Client: What is the target, and where does the binder sit on it?

Consultant: It is a methyl-accepting chemotaxis protein from Paenibacillus, possibly just one domain of it. The site is a long, mostly helical surface, with hydrophobic side chains along its middle and charged ones nearby. Every structure and binding change here is computed by a model that predicts and rates the interface, and none is measured.

Client: The target sequence is MNKFNEAFDNAEKVLEKGVDLMCSSHLKTKKSQQMIREYVEEVKNTIQAMTRAHISDVKEITDDTTKRLDSMRSSLDMASLKISEIEGVHSQTIVH

The starting binder, a 63-residue minibinder with two helices, is SLEEKIKRLENLIEKGRERKKEILKEADEEDYEEIKELVDEIFDGIEKELKDIIELFKEELKS

Predicted complex (target, then binder):
Amino acid sequence: MNKFNEAFDNAEKVLEKGVDLMCSSHLKTKKSQQMIREYVEEVKNTIQAMTRAHISDVKEITDDTTKRLDSMRSSLDMASLKISEIEGVHSQTIVH
Amino acid sequence: SLEEKIKRLENLIEKGRERKKEILKEADEEDYEEIKELVDEIFDGIEKELKDIIELFKEELKS
Repeated sequence: MNKFNEAFDNAEKVLEKGVDLMCSSHLKTKKSQQMIREYVEEVKNTIQAMTRAHISDVKEITDDTTKRLDSMRSSLDMASLKISEIEGVHSQTIVH
Repeated sequence: SLEEKIKRLENLIEKGRERKKEILKEADEEDYEEIKELVDEIFDGIEKELKDIIELFKEELKS
């Protein structure tokens, strides 16, 4: 996971550097700048799609964990209700 | 899938190599060396990073 995030960040940094280099090379290459810009944009869109897919995988794991915790909480609530019912019966018995 | 992601990145590298050739083919003779230096730095840099990501996906397939 950390290695993928680092690799995605590195790729984005190289894309930004590519744009900076293109901008600093001003004139005469305007057609070439557009052709470079189109490729950089395609690479950027691809990396962002893979990053979103990675985030979605993490979210799916998180949602499953939350579902498990909710099930445990429901079980604890049911156990607590049973304990309260037992204590109430004992309290009534003692009064007698 | 991991295989689909690897193939997509490999296709993107090949597109980059083709785009590099296209840019150099259209470059004027007086600008060629300047454009080549720029294009080499940009495209080779991007290709390296894409190859690094491909290797991470391939390691994931092996494990």

One candidate makes the edit I53V. Binder I53, in the second helix, rests against target A7 and F8. What happens?

Consultant: Computed binding goes down. Valine keeps target A7 but loses F8, and binder F57 loses target M50. The shorter branch probably leaves this hydrophobic patch underfilled. The starting design remains the template, the best so far on which edits are made.

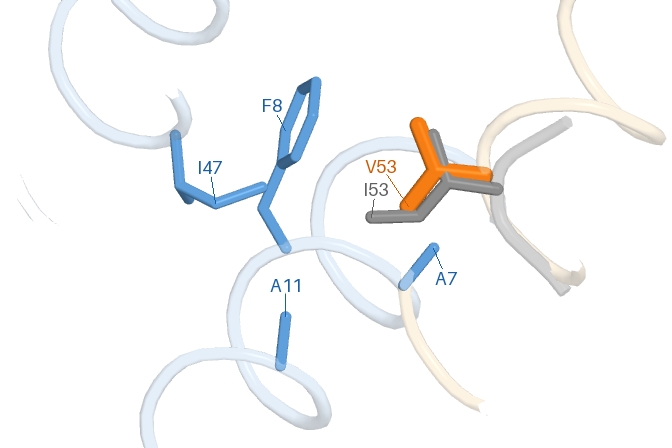
I53V beside target A7, F8, A11 and I47, with the old side chain gray, the new one orange and target residues blue. Each close-up shows one of several predicted models, with close polar atoms joined by dashes; some don't hold up in repeat predictions, and the text doesn't count them.

Client: What about R8Q with A27S? Binder R8 only grazes target T46, A49 and M50, and A27, in the loop, has no lasting contact.

Consultant: Computed binding holds about level. Q8 settles against target T46 and M50, while S27 stays clear of the target. These peripheral positions seem tolerant, but neither edit is kept.

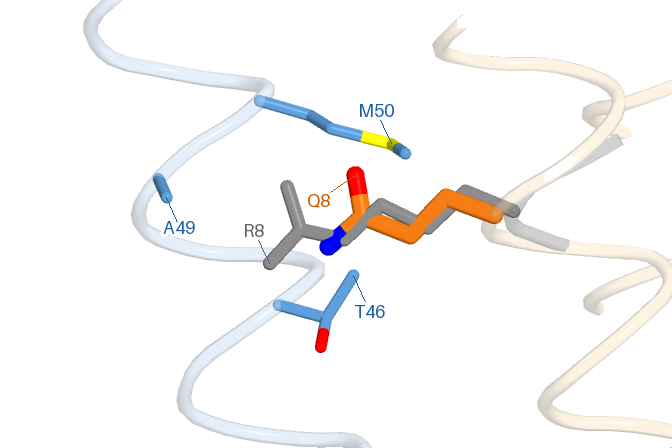
R8Q with target T46, A49 and M50.

Client: Take E22K, L38F and L56M together. Binder E22 touches target M35, L38 meets target L21 and S25, and L56 lies on target K3 and F4.

Consultant: With these, computed binding goes down, and the model cannot place the binder reliably. The phenylalanine may crowd its site, but the charge reversal or the methionine could equally be responsible. The template stays.

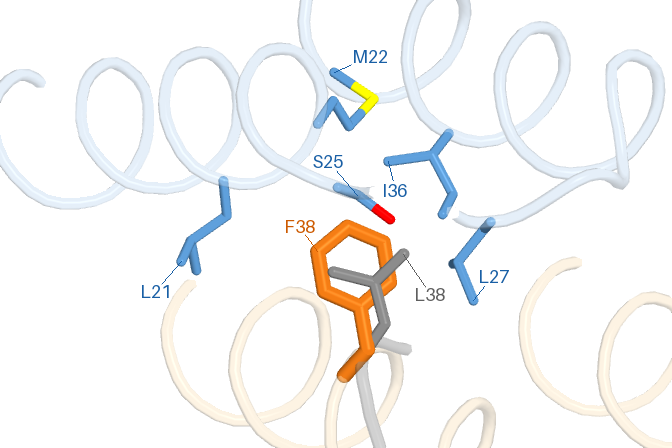
L38F with target L21, M22, S25, L27 and I36.

Client: And L12H with L38V? Binder L12, in the first helix, lies against target Y39, E42, V43 and T46, with a backbone hydrogen bond to Y39. L38 sits on target L21 and S25.

Consultant: Computed binding goes up, and this becomes the template. H12 gives up packing on target Y39, keeps the backbone bond and its other neighbors, and adds a hydrogen bond to T46. V38 keeps target S25 but leaves L21. Binder K15 now reaches target Y39, binder F57 gains target F8, and binder L50 replaces I46 against target V43. Histidine plausibly suits a partly polar spot because it can both pack and hydrogen-bond, though the edits share the credit.

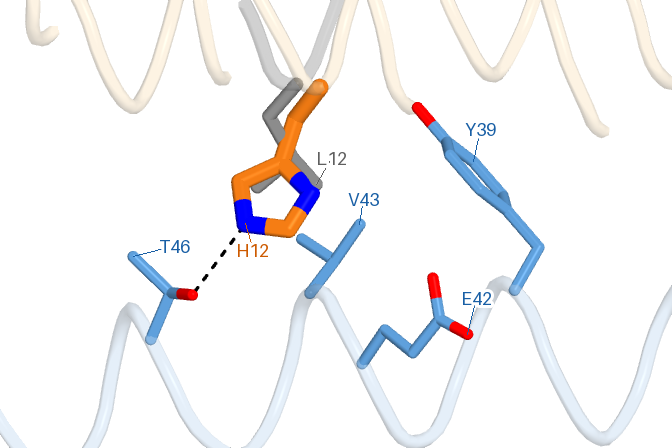
L12H with target Y39, E42, V43 and T46.

Client: How does E41W fare? Binder E41 leans on target L21.

Consultant: It sends computed binding down sharply and is dropped. Tryptophan touches target K17 as well as L21, so the contacts alone do not explain the loss. A bulky ring may be awkward at this edge of the interface.

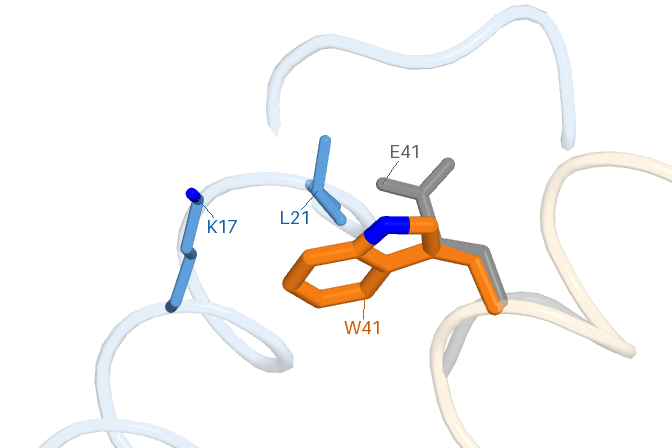
E41W with target K17 and L21.

Client: Suppose the edit is E49D. Binder E49 lies across target N10, A11 and V14.

Consultant: Computed binding goes far down, with no dependable pose. The charge is unchanged, so length is the likely issue: aspartate has less carbon chain to lay on that surface, and it also favors helices less. E49 stays.

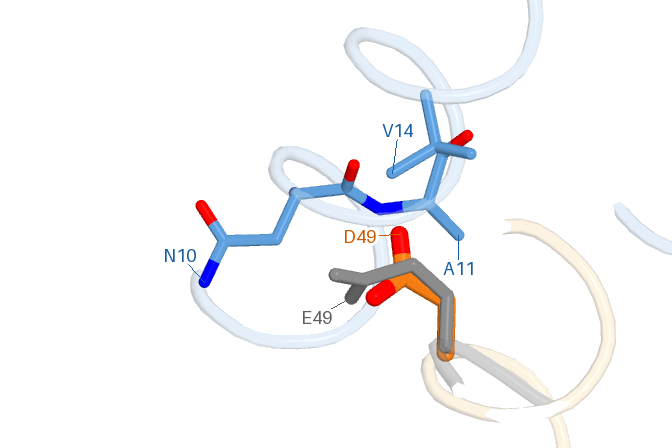
E49D with target N10, A11 and V14.

Client: Another candidate pairs I46V with I53W. Binder I46 contacts target L15 and Y39, and I53 contacts target A7 and F8.

Consultant: The pair takes computed binding down steeply, leaving the placement uncertain. Valine may leave a gap while tryptophan overfills its patch, though their effects cannot be separated. Both isoleucines remain.

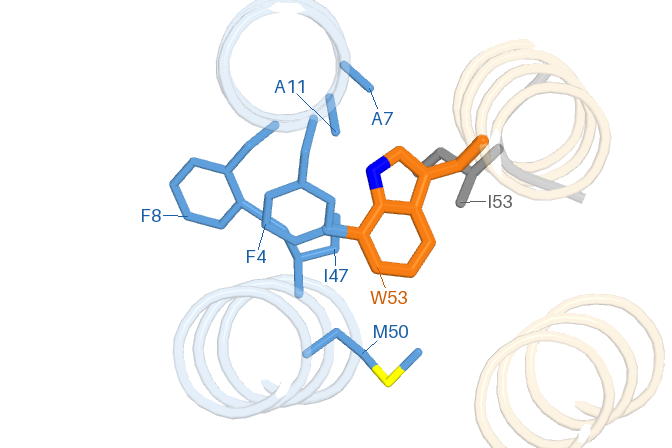
I53W with target F4, A7, F8, A11, I47 and M50.

Client: What of H12L, I46M and L56A? Binder H12 hydrogen-bonds to target Y39 and T46, I46 sits on target L15 and Y39, and L56 covers target K3 and F4.

Consultant: Down goes computed binding, by a wide margin, and no trustworthy pose emerges. Leucine cannot make histidine's side-chain hydrogen bond, methionine is more flexible than isoleucine, and alanine covers little. Any of these could contribute, and none is kept.

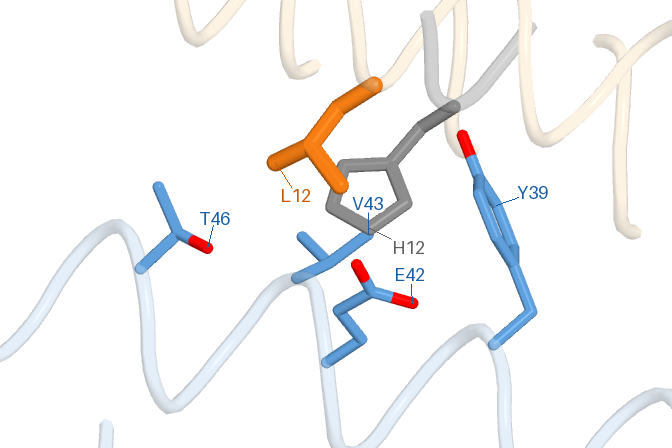
H12L with target Y39, E42, V43 and T46.

Client: Consider K5R, E49N and L56M. Binder K5 touches target M50, E49 spans target N10, A11 and V14, and L56 meets target K3 and F4.

Consultant: Computed binding goes down, so the template is unchanged. R5 keeps target M50 and forms a salt bridge with D57. N49 hydrogen-bonds to the backbone of target A11 and keeps V14, but loses N10. M56 adds target A7. Shortening binder position 49 may again be costly, although this combination cannot establish that.

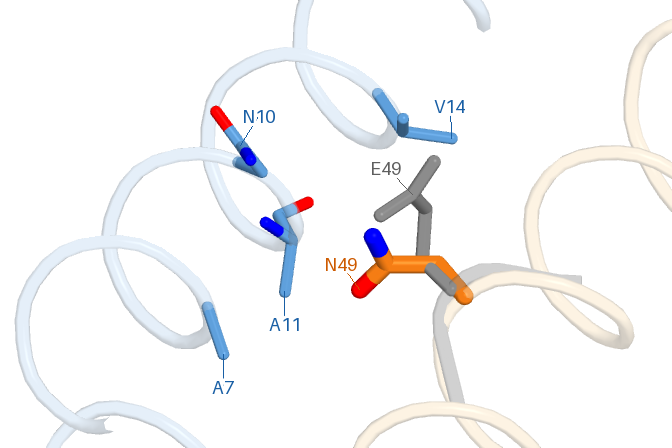
E49N with target A7, N10, A11 and V14.

Client: How about K15G with F43H? Binder K15 rests on target Y39 and forms a salt bridge with target E42. F43 lies against target I36 and Y39.

Consultant: There is little change in computed binding, and the template stays. G15 has no stable contact, and H43 just brushes target Y39. The binder shifts: its R19 and I23 take up target Y39, while H12 loses target E42 and the backbone bond but reaches M50, which binder K5 leaves. The new arrangement may offset the losses.

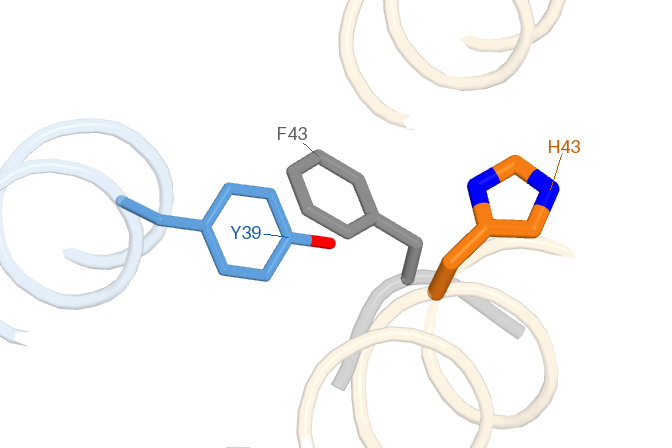
F43H with target Y39, the old binder laid onto the new pose.

Client: Then K5L with I23T? Binder K5 touches target M50, and I23 nestles against target S32, M35 and I36.

Consultant: A large step down in computed binding follows, with no reliable pose. Threonine puts a hydroxyl into a largely hydrophobic contact, and leucine removes a positive charge. Either might hurt, and both are discarded.

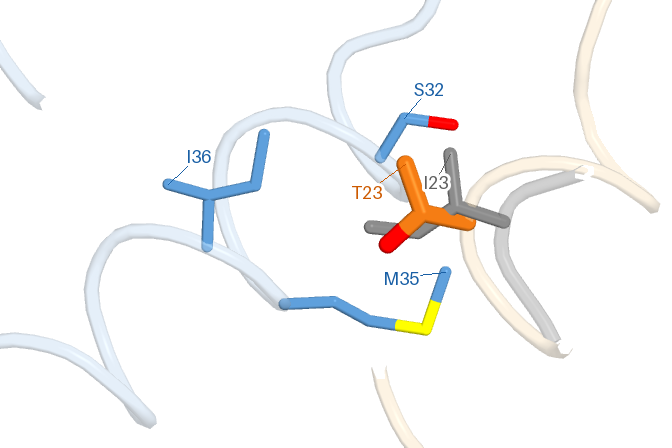
I23T with target S32, M35 and I36, the variant laid onto the earlier design's pose.

Client: What do E26N and I53L do? Binder E26 forms a salt bridge with target K31, and I53 sits on target A7 and F8.

Consultant: They bring computed binding down a long way and are not kept. N26 lets go of the target. L53 retains target A7 and F8 and adds I47, and binder E41 pairs with target K17. The lost salt bridge or leucine's different branching may outweigh those additions.

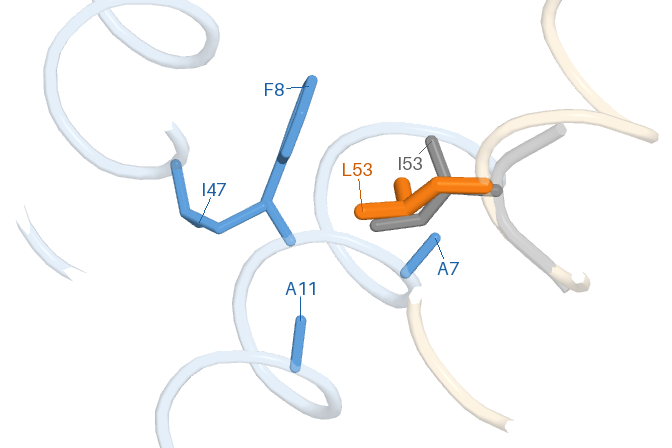
I53L with target A7, F8, A11 and I47.

Client: And K5F alone, replacing the binder lysine that touches target M50?

Consultant: Computed binding goes down heavily, so lysine stays. The ring contacts target A49, M50 and A53, while binder K15 loses target Y39. With acidic target D57 nearby, a flexible, positive side chain probably fits better than a rigid hydrophobic one.

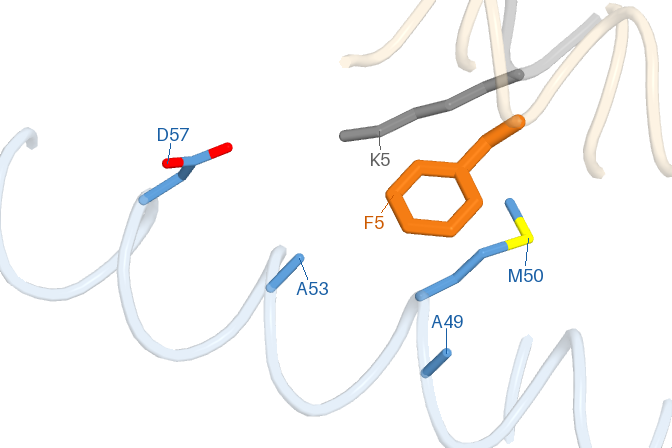
K5F with target A49, M50, A53 and D57.

Client: What about K5R alone, at that same contact with target M50?

Consultant: Here computed binding goes up, giving a new template. Arginine keeps target M50, and its longer reach allows a salt bridge with D57, the likely source of the gain. This also suggests that E49N, L56M or both caused the loss when they accompanied K5R.

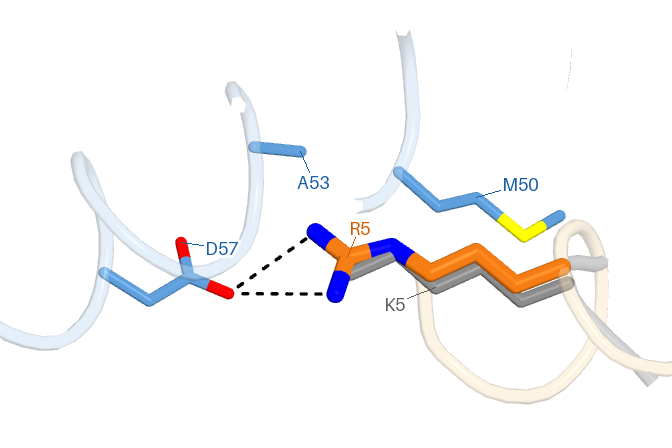
K5R with target M50, A53 and D57.

Client: How does I42M turn out? Binder I42 fits among target G18, L21, M22 and I36.

Consultant: For this candidate, computed binding goes down markedly. Methionine retains target G18 and I36 but loses L21 and M22. Branched isoleucine apparently fills this hollow better than a slender chain does, and it stays.

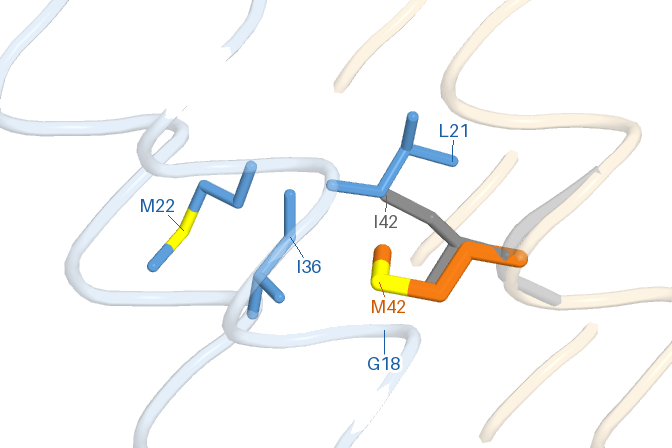
I42M with target G18, L21, M22 and I36.

Client: Take E22K with L56E. Binder E22 lies on target M35, and L56 on target K3 and F4.

Consultant: Computed binding goes well down, and the pose becomes uncertain. Glutamate might pair with target K3, but it is a poor partner for the F4 ring. E22K also appeared in an earlier losing combination, so either edit could be responsible. Neither is kept.

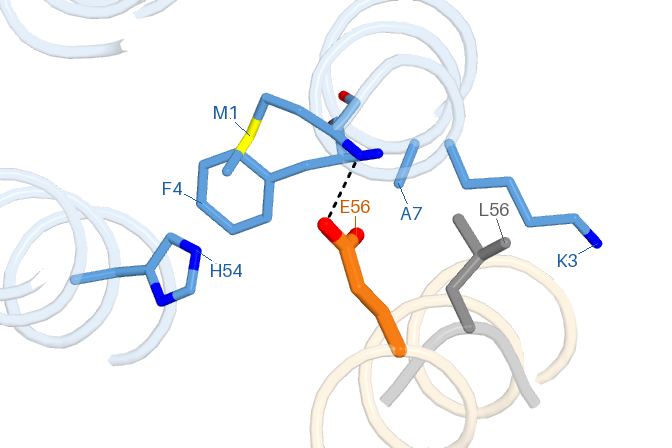
L56E with target M1, K3, F4, A7 and H54.

Client: What happens with I35T, E41K and F57Y? Binder I35 touches target L27, E41 touches target L21, and F57 meets target F4, F8 and M50.

Consultant: Together they move computed binding up and are carried forward. T35 keeps target L27, K41 only skims L21, and Y57 holds F4 and M50 but loses F8. The contacts do not explain the gain. More polar side chains may suit binder positions 35 and 57, but no edit is isolated.

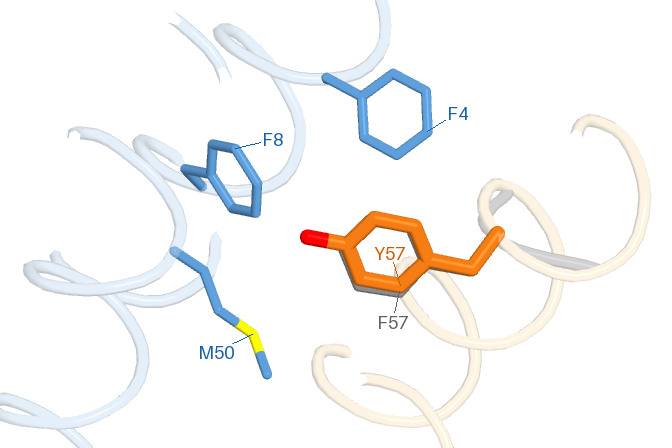
F57Y with target F4, F8 and M50.

Client: Which design is best overall?

Consultant: That one, carrying K5R, L12H, I35T, L38V, E41K and F57Y. Its computed binding is far above the start, and its predicted interface is confident. Its sequence is SLEERIKRLENHIEKGRERKKEILKEADEEDYEETKEVVDKIFDGIEKELKDIIELYKEELKS

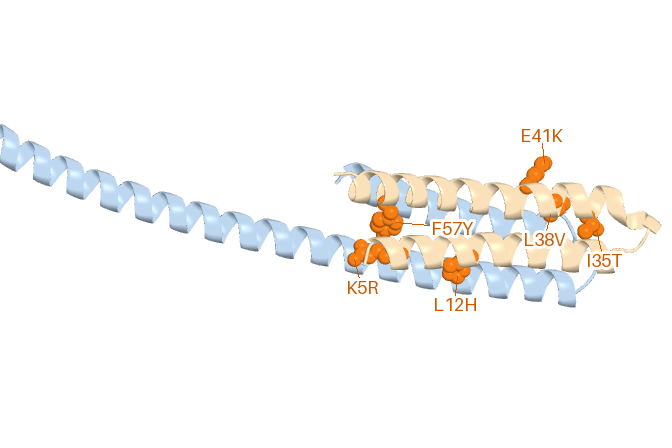
The final complex, with the target pale blue, the binder pale orange and side chains that differ from the start as orange spheres.

Client: So what does this target want from a binder?

Consultant: The predictions favor closely fitted hydrophobic side chains along the second helix, especially binder I42 against target G18, L21, M22 and I36, and binder I53 against target A7 and F8. They also favor the full length of binder E49 across target N10, A11 and V14. Binder I23, I46 and L56 look worth keeping, though they were only changed in combinations.

On the first helix, they favor binder R5 reaching target D57 and, less certainly, binder H12 bonding to target T46. Binder V38 and Y57 belong to successful combinations. The predictions argue against large aromatics at binder positions 5 and 41, shorter side chains at 49 and 53, and methionine at 42. Extra contacts alone are a poor guide, since matching shape and charge appears to matter more.